A phenylalanine sits in a loop of the target, between a lysine and an alanine, offering a binder a flat, greasy ring beside a positive charge. The target is the HTH-type transcriptional regulatory protein GabR from Roseburia, possibly just one domain of it. Every structure and binding verdict here comes from computation, and none has been measured.

The target sequence: MQPDCRDIKPVYEQITDGIRKMIITHAIPEGEKLPSVRELASKFAVNPNAVRKAYQELEEEGYVCDREGERMAASEKQIAELIRKELLQEFDTVVIRLQNMSVRTEELTGRMWKLAGGSKDFD

The starting binder, a 69-residue minibinder: SLKKIYKEEKKKAKKILKKNLKSYKKEGNEEGVKIVKDLLKEVSAIPKGKRPSTVFLIAVFLMEQQNNQ

Here is the predicted structure of the unmutated complex.
């Protein structure tokens, strides 16, 4: 008995993606207490292990925090900081790869000024 | 306003639930039918100006995502 479609995501991934989107869009407000594993599994009629795995992934990603034994939606500040950190890491990776291709520092800084500074009137 | 937002959330939730009810009945999924009927009863019992519970909103949102796959 195989699923009727291979392009259907695993249930735990559907739960992870759905809750992440609700947190990002503020459908689940920051700091909101998330339902227990058992409560959500019952309400949505899914295996509790799928919910547990989804919560674990959301915690590892930083969208869900554990405070005093309660799972809560991360704050907007925490989410923004996670995104900022990830983007800076990607930036560092790209810069290193460009330097390995012999792109000079002057070219890199020039491109950055063009992207950011060319439209910056002195406030 | 929050009250208008909550009203729209309830209205959207009912629409999603009714669609899933038809689908579960067609499939013969008795567990799914019971779950959706219970959720429809729950949303109808929410007082005006009050928001559905977080677990309710998550369950409905996930059902909507499944319909869009």
């Amino acid at each position: 008995m195989q699923p009727d479609c291979r392009d259907i995501k695993p249930v735990y991934e559907q739960i992870t993606d759905g809750i992440r989107k609700m947190i990002i869009t503020h459908a689940i407000p920051e700091g909101e207490k998330l339902p227990s594993v058992r409560e959500l599994a019952s309400k949505f009629a899914v295996n509790p292990n799928a919910v547990r795995k989804a919560y674990q992934e959301l915690e590892e990603e930083g969208y869900v925090c554990d405070r005093e034994g309660e799972r809560m939606a991360a704050s907007e500040k925490q989410i923004a900081e996670l995104i900022r950190k990830e983007l800076l890491q990607e930036f560092d990776t790209v810069v290193i790869r460009l330097q390995n291709m012999s792109v000079r520092t002057e070219e890199l800084t020039g491109r950055m000024w063009k992207l950011a500074g060319g439209s910056k009137d002195f406030d | 306003s929050l009250k208008k937002i909550y009203k729209e959330e309830k209205k959207k939730a009912k629409k999603i639930l009714k669609k899933n009810l038809k689908s579960y009945k067609k499939e013969g999924n008795e567990e799914g039918v019971k779950i959706v009927k219970d959720l429809l009863k729950e949303v109808s019992a929410i007082p005006k100006g009050k928001r559905p519970s977080t677990v309710f909103l998550i369950a409905v949102f996930l059902m909507e995502q499944q319909n869009n796959q």

That phenylalanine is the target's F44. The binder's third helix lies against it and against the target's I15, I19, M22, I28, P35 and L40, while its second helix meets the target's K43 and A45. Each variant is made from the working design, the best so far, and compared with it.

The binder's R51, in a loop, hydrogen-bonds to the backbone of target A27. Before R51->H goes on an order sheet, is it expected to hurt binding? Yes, predicted binding suffers badly. The model cannot place the binder with confidence, so there are no new contacts to read. Histidine is shorter and mostly uncharged, and probably cannot match arginine's reach. The working design stays.

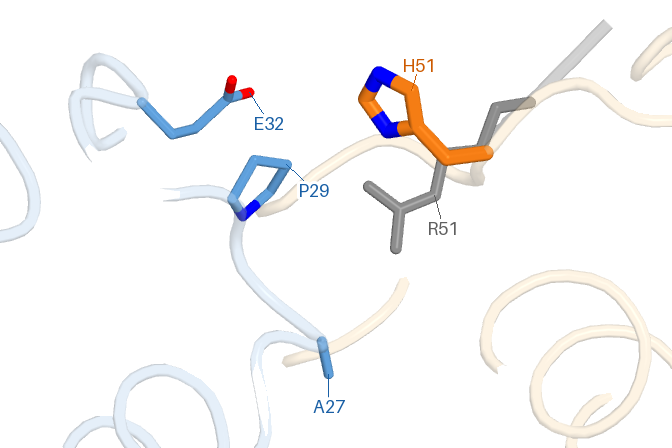
Binder edit R51->H near target A27, P29 and E32, with the old side chain gray, the new one orange and target residues blue. The close-ups each come from a single predicted structure, whose polar contacts are dashed; only those that persist from model to model count as bonds in the text.

In the binder's third helix, T54 touches and hydrogen-bonds to target E32, and Q66 rests against target F44. Should T54->A + Q66->K keep, gain or lose binding? It is likely to lose a great deal, and no reliable complex emerges. Alanine lacks the hydroxyl that bonds to E32, and lysine brings a charge near a hydrophobic ring, but either edit could be responsible. Neither is kept.

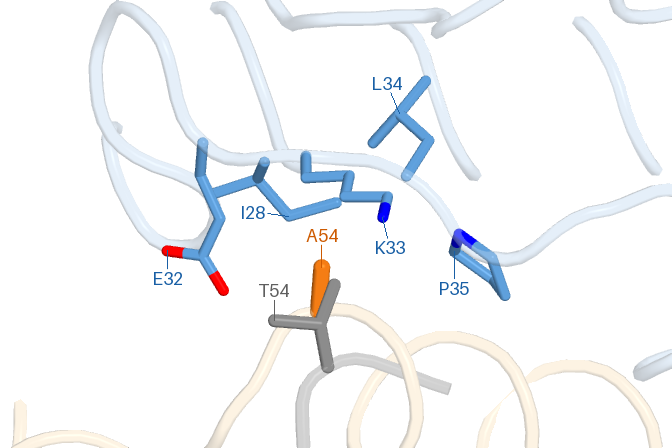
Binder edit T54->A with target I28, E32, K33, L34 and P35.

The binder's I35, in the second helix, leans on target A45. In the model, does I35->M tighten or loosen the complex? Neither; the modelled complex is about as tight as before. Methionine meets target F44 instead, and binder A59 also gains contact with that ring. One small hydrophobic contact seems to replace another, and the working design keeps isoleucine.

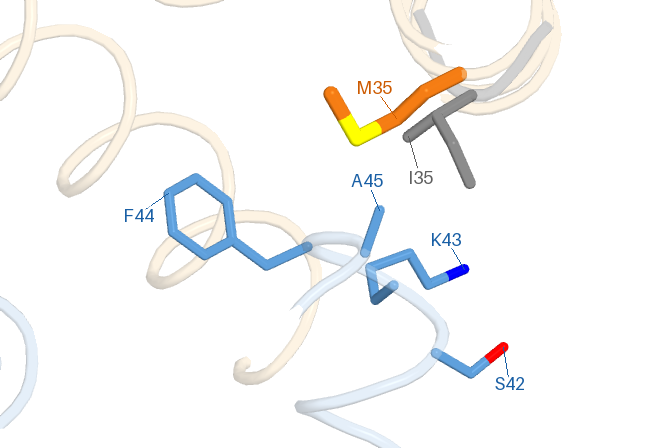
Binder edit I35->M with target S42, K43, F44 and A45.

On the same binder helix, E31 only grazes target A45. Is E31->L predicted to strengthen or weaken binding? Predicted binding stays about the same. Leucine is just as distant, and binder Q66 slips off target F44. The position is probably too peripheral for a greasier side chain to help, and the edit is set aside.

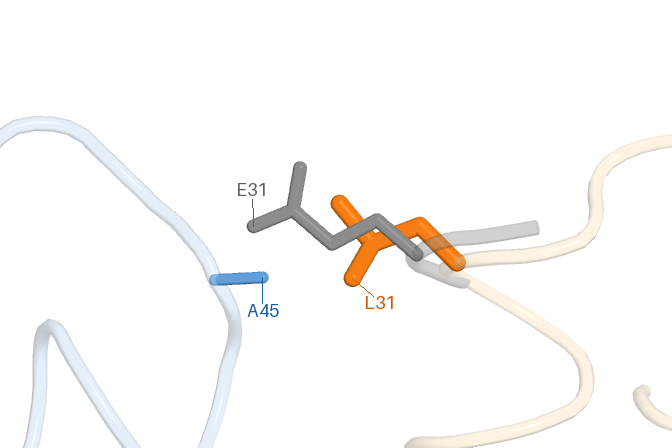
Binder edit E31->L with target A45.

In the binder's third helix, F61 covers target G18, K21 and M22, and L62 touches target I15 and F44. Would F61->Q + L62->M be expected to hurt binding? Yes, predicted binding suffers. Q61 keeps G18 and M22 but lets go of K21, while M62 adds G18 to leucine's partners. Binder Q65 gains hydrogen bonds to the target backbone at Q14 and G18, yet binder T54, A59 and Q66 lose packing. A ring may cover the exposed surface at glycine better than a flexible chain, though the edits cannot be separated. Both are dropped.

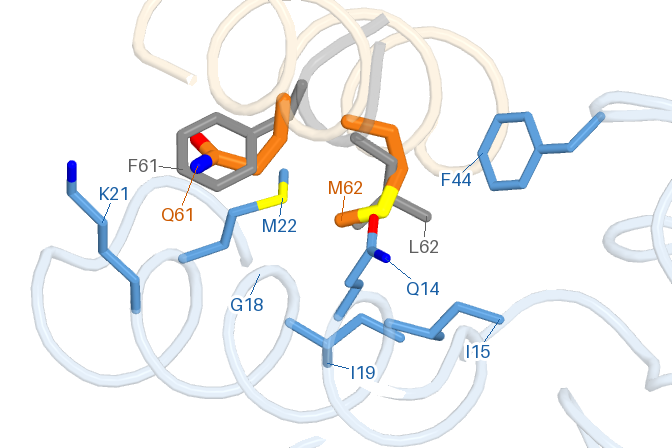
Binder edits F61->Q + L62->M with target Q14, I15, G18, I19, K21, M22 and F44.

The binder's V55, in the third helix, nestles among target P35, E39, L40 and K43, while its terminal Q69 brushes target I8, K9 and Q14. Is V55->I + Q69->D likely to keep, gain or lose binding? It is likely to lose heavily, with the binder's position left uncertain. Crowding by isoleucine's extra carbon is plausible in so enclosed a spot, but the added negative charge cannot be excused. The working design is unchanged.

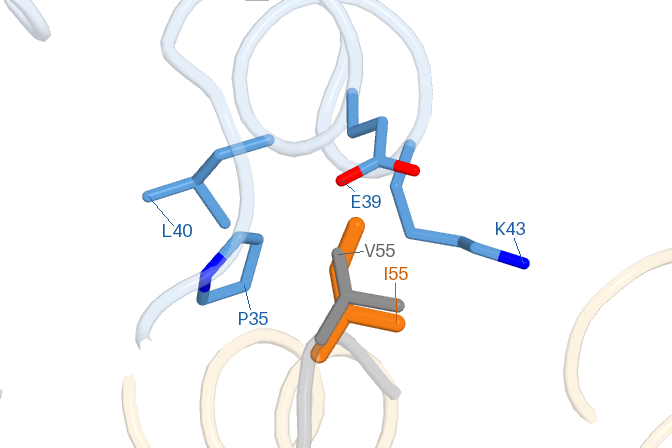
Binder edit V55->I with target P35, E39, L40 and K43.

The binder's L62 bridges target I15 and F44. Does L62->H alone tighten or loosen the modelled complex? It loosens it greatly, and no dependable arrangement is found. A rigid, polar ring is probably a poor substitute for leucine between hydrophobic side chains. Leucine stays.

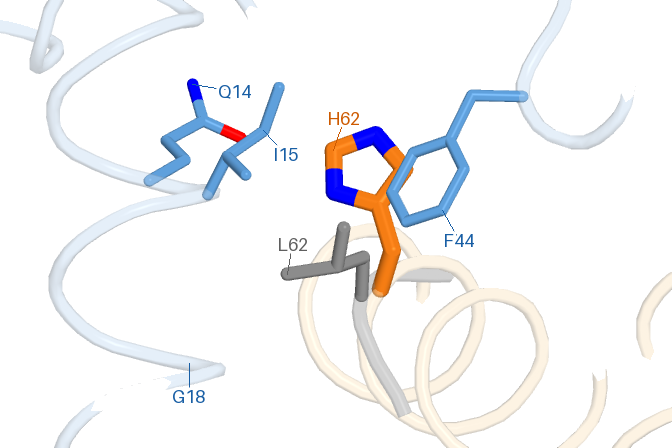
Binder edit L62->H with target Q14, I15, G18 and F44.

The binder's A59, midway along the third helix, touches target K43. Is A59->G predicted to strengthen or weaken binding? It is predicted to strengthen it. Glycine only skims target L40 and F44, but the binder shifts. Its L39 moves from target K43 to F44, its R51 gains target P29, and its F61 gains target I15, while its I35 and V55 give up target A45 and L40 respectively. Glycine usually destabilizes a helix, but here removing a methyl group seems to let the surfaces settle into a better fit. This variant becomes the working design.

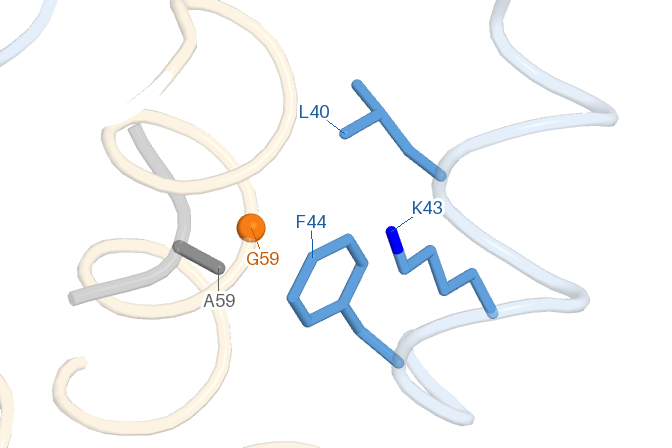
Binder edit A59->G with target L40, K43 and F44.

The binder's L39, in the second helix, now lies against target F44. Before ordering L39->Q, should we expect it to hurt binding? Yes, predicted binding falls. Glutamine still touches F44, and binder R51 gains a salt bridge to target E32, but binder E42 loses its salt bridge to target K43 and binder Q66 leaves target V46. An amide is probably a poorer partner for the ring than leucine, so the edit is dropped.

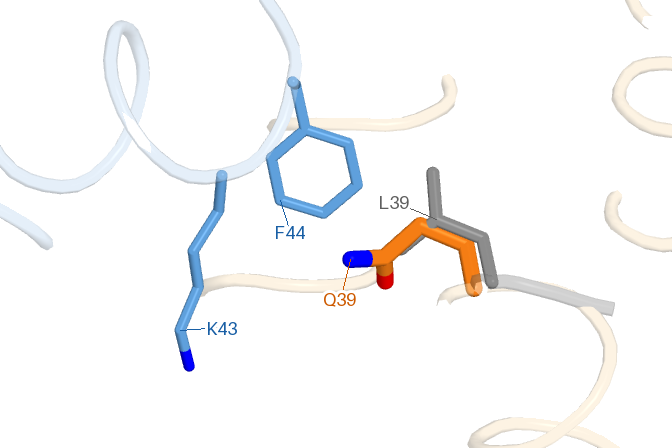
Binder edit L39->Q with target K43 and F44.

The binder's Q66 now hydrogen-bonds to the backbone of target A45 and N47 and touches V46, while its Q69 rests on target V11. Is Q66->T + Q69->L expected to keep, gain or lose binding? It is likely to lose binding. Neither new residue holds a lasting contact with the target. Threonine may be too short to reach the loop backbone, although the loss could come from either position. Both glutamines stay.

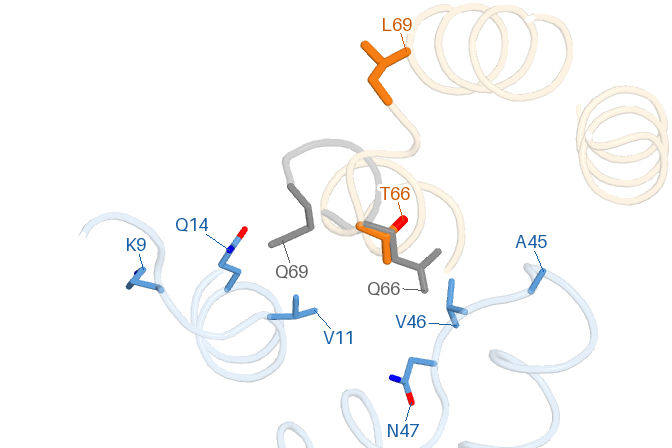
Binder edits Q66->T + Q69->L with target K9, V11, Q14, A45, V46 and N47.

The binder's L39 touches target F44, and its F61 covers target I15, G18 and M22. In the model, does L39->Y + F61->S tighten or loosen the complex? It loosens it severely, leaving no trustworthy placement. Serine would uncover much of the surface under the ring, and tyrosine might crowd F44; this variant cannot tell those explanations apart. It is discarded.

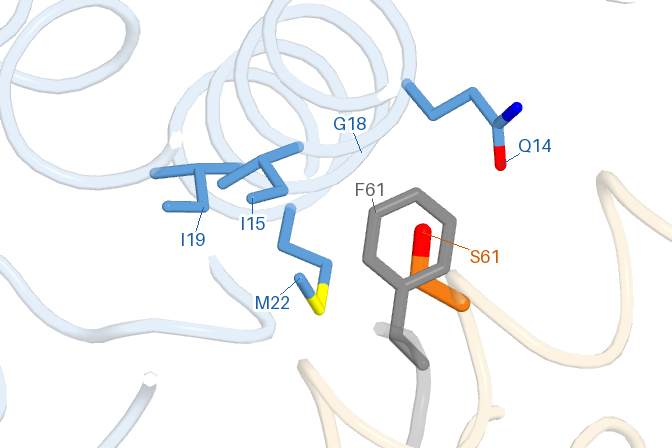
Binder edit F61->S with target Q14, I15, G18, I19 and M22.

Since the shift, the binder's I35 makes only glancing contact with target K43 and A45. Is I35->Y predicted to strengthen or weaken binding? It is predicted to strengthen it. Tyrosine hydrogen-bonds to the backbone of K43. Elsewhere, binder I5 and E9 reach target A27, and binder R51 trades its bond to the A27 backbone for a salt bridge with target E32. Length with a polar tip probably supplies what methionine could not, though methionine was tried before the shift. Y35 joins the working design.

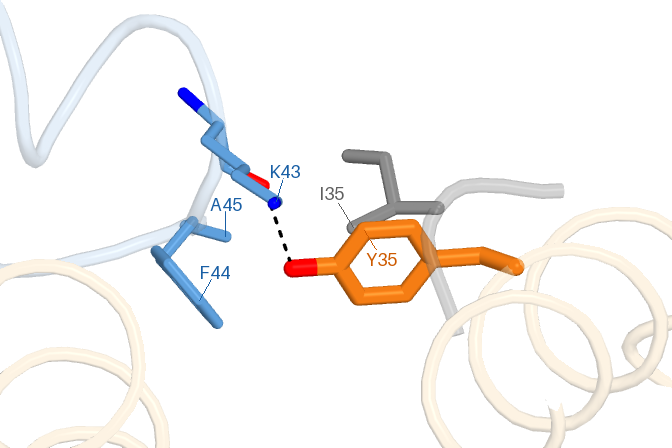
Binder edit I35->Y with target K43, F44 and A45.

The binder's L2, in the first helix, brushes target H26, and its M63, in the third, presses against target F44. Is L2->K + M63->L expected to hurt binding? Yes, predicted binding suffers. Lysine makes no lasting target contact, while leucine still meets F44. Such small changes in contact do not explain the loss or say which edit causes it. Neither is carried forward.

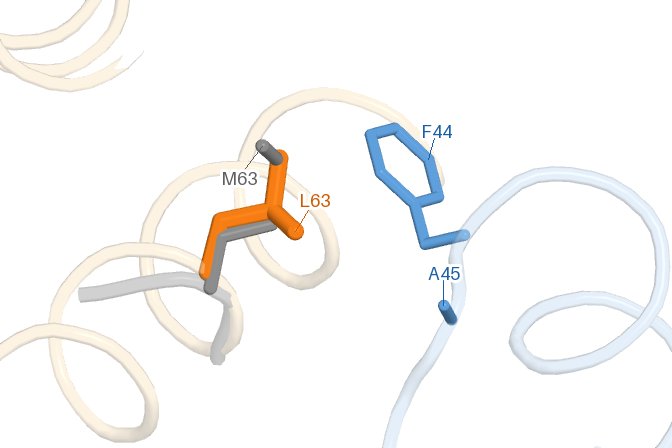
Binder edit M63->L with target F44 and A45.

The binder's I58, in the third helix, sits among target I28, P35 and L40. Should I58->T keep, gain or lose binding? It is likely to lose a great deal. Threonine keeps P35 and L40 and touches M22 instead of I28. Binder I5 and E9 leave target A27, and binder R51 returns from target E32 to the A27 backbone. A smaller, polar side chain probably underfills this hydrophobic pocket and buries a hydroxyl. Isoleucine stays.

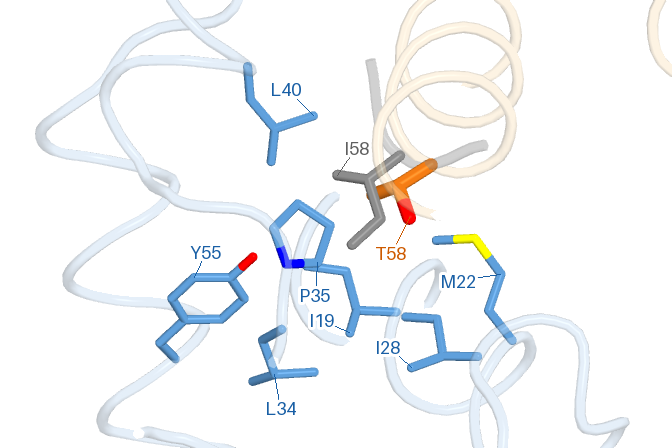
Binder edit I58->T with target I19, M22, I28, L34, P35, L40 and Y55.

The binder's F61 still covers target I15, G18 and M22, and its Q65, a helical turn along, just reaches target Q14. Does F61->H + Q65->I tighten or loosen the modelled complex? It tightens it. Histidine keeps the ring's contacts and adds hydrogen bonds to the backbone of Q14 and I15, while isoleucine lies against those same target residues. Binder L57 gains target A27, though binder V55 loses target E39 and binder L62 loses target V46. Unlike glutamine or serine, histidine offers a ring along with polar atoms, which may suit this surface, but isoleucine could equally account for the gain. Both edits enter the working design.

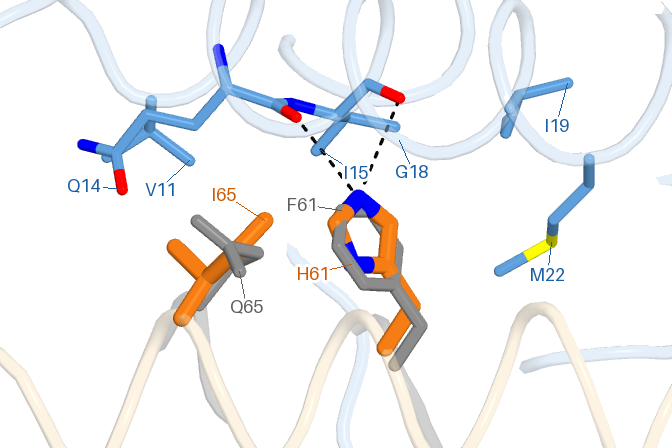
Binder edits F61->H + Q65->I with target V11, Q14, I15, G18, I19 and M22.

The binder's G59 skims target L40 and F44, and its L62 touches target I15 and V51. Is G59->I + L62->F predicted to strengthen or weaken binding? It is predicted to weaken it greatly. The binder shifts, with I59 against target K43 and F44, and F62 against target Q14 and F44. Binder V55 gains target E39, L40 and K43, but binder I5 and E9 lose target A27 and binder L39 loses F44. The added bulk probably pries the binder out of its closer fit, though neither edit is tested alone. Both are dropped.

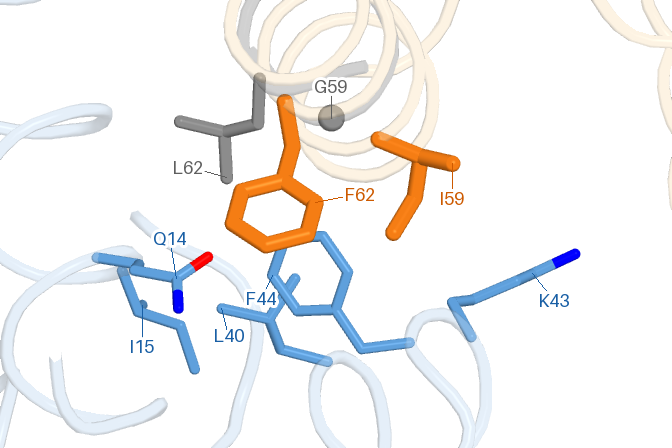
Binder edits G59->I + L62->F with target Q14, I15, L40, K43 and F44, the old binder laid onto the new pose.

The best design overall carries I35->Y + A59->G + F61->H + Q65->I. It is predicted to bind far better than the start, and its interface is modelled with confidence.

Its sequence: SLKKIYKEEKKKAKKILKKNLKSYKKEGNEEGVKYVKDLLKEVSAIPKGKRPSTVFLIGVHLMEIQNNQ

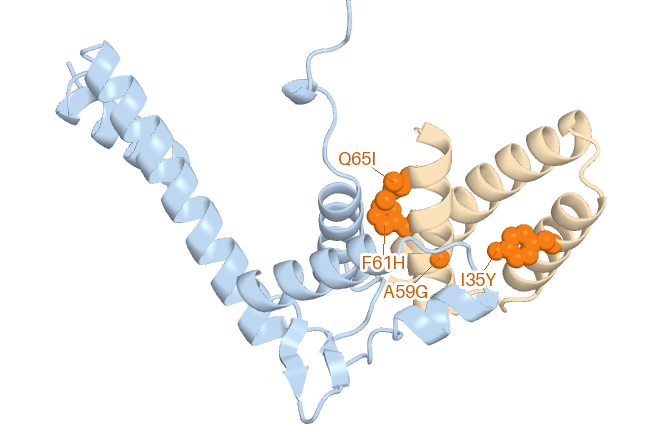
The whole final complex, with the target pale blue, the binder pale orange and the side chains that differ from the start as orange spheres.

The predictions favor a binder whose third helix fits closely into the target's hydrophobic surface. That means isoleucine at binder position 58 among target I19, I28, P35 and L40, leucine at 62 against target I15 and V51, and glycine at 59 to leave room. Histidine at 61 and isoleucine at 65 are favored as a pair along target Q14 to M22. Target F44 suits hydrophobic partners, here binder L39 and M63.

At the rim, the predictions favor polar side chains with reach: binder R51 toward target E32, and binder Y35 toward the backbone of target K43. The design also retains T54 bonded to target E32, Q66 bonded to the backbone of target A45 and V55 against target P35, all changed only in paired edits, and the untested salt bridge from binder E42 to target K43. The predictions argue against polar replacements at binder positions 39, 58 and 62 and against histidine at 51. Less certainly, they also disfavor extra bulk at 55, 59 and 62 and giving up the ring at 61.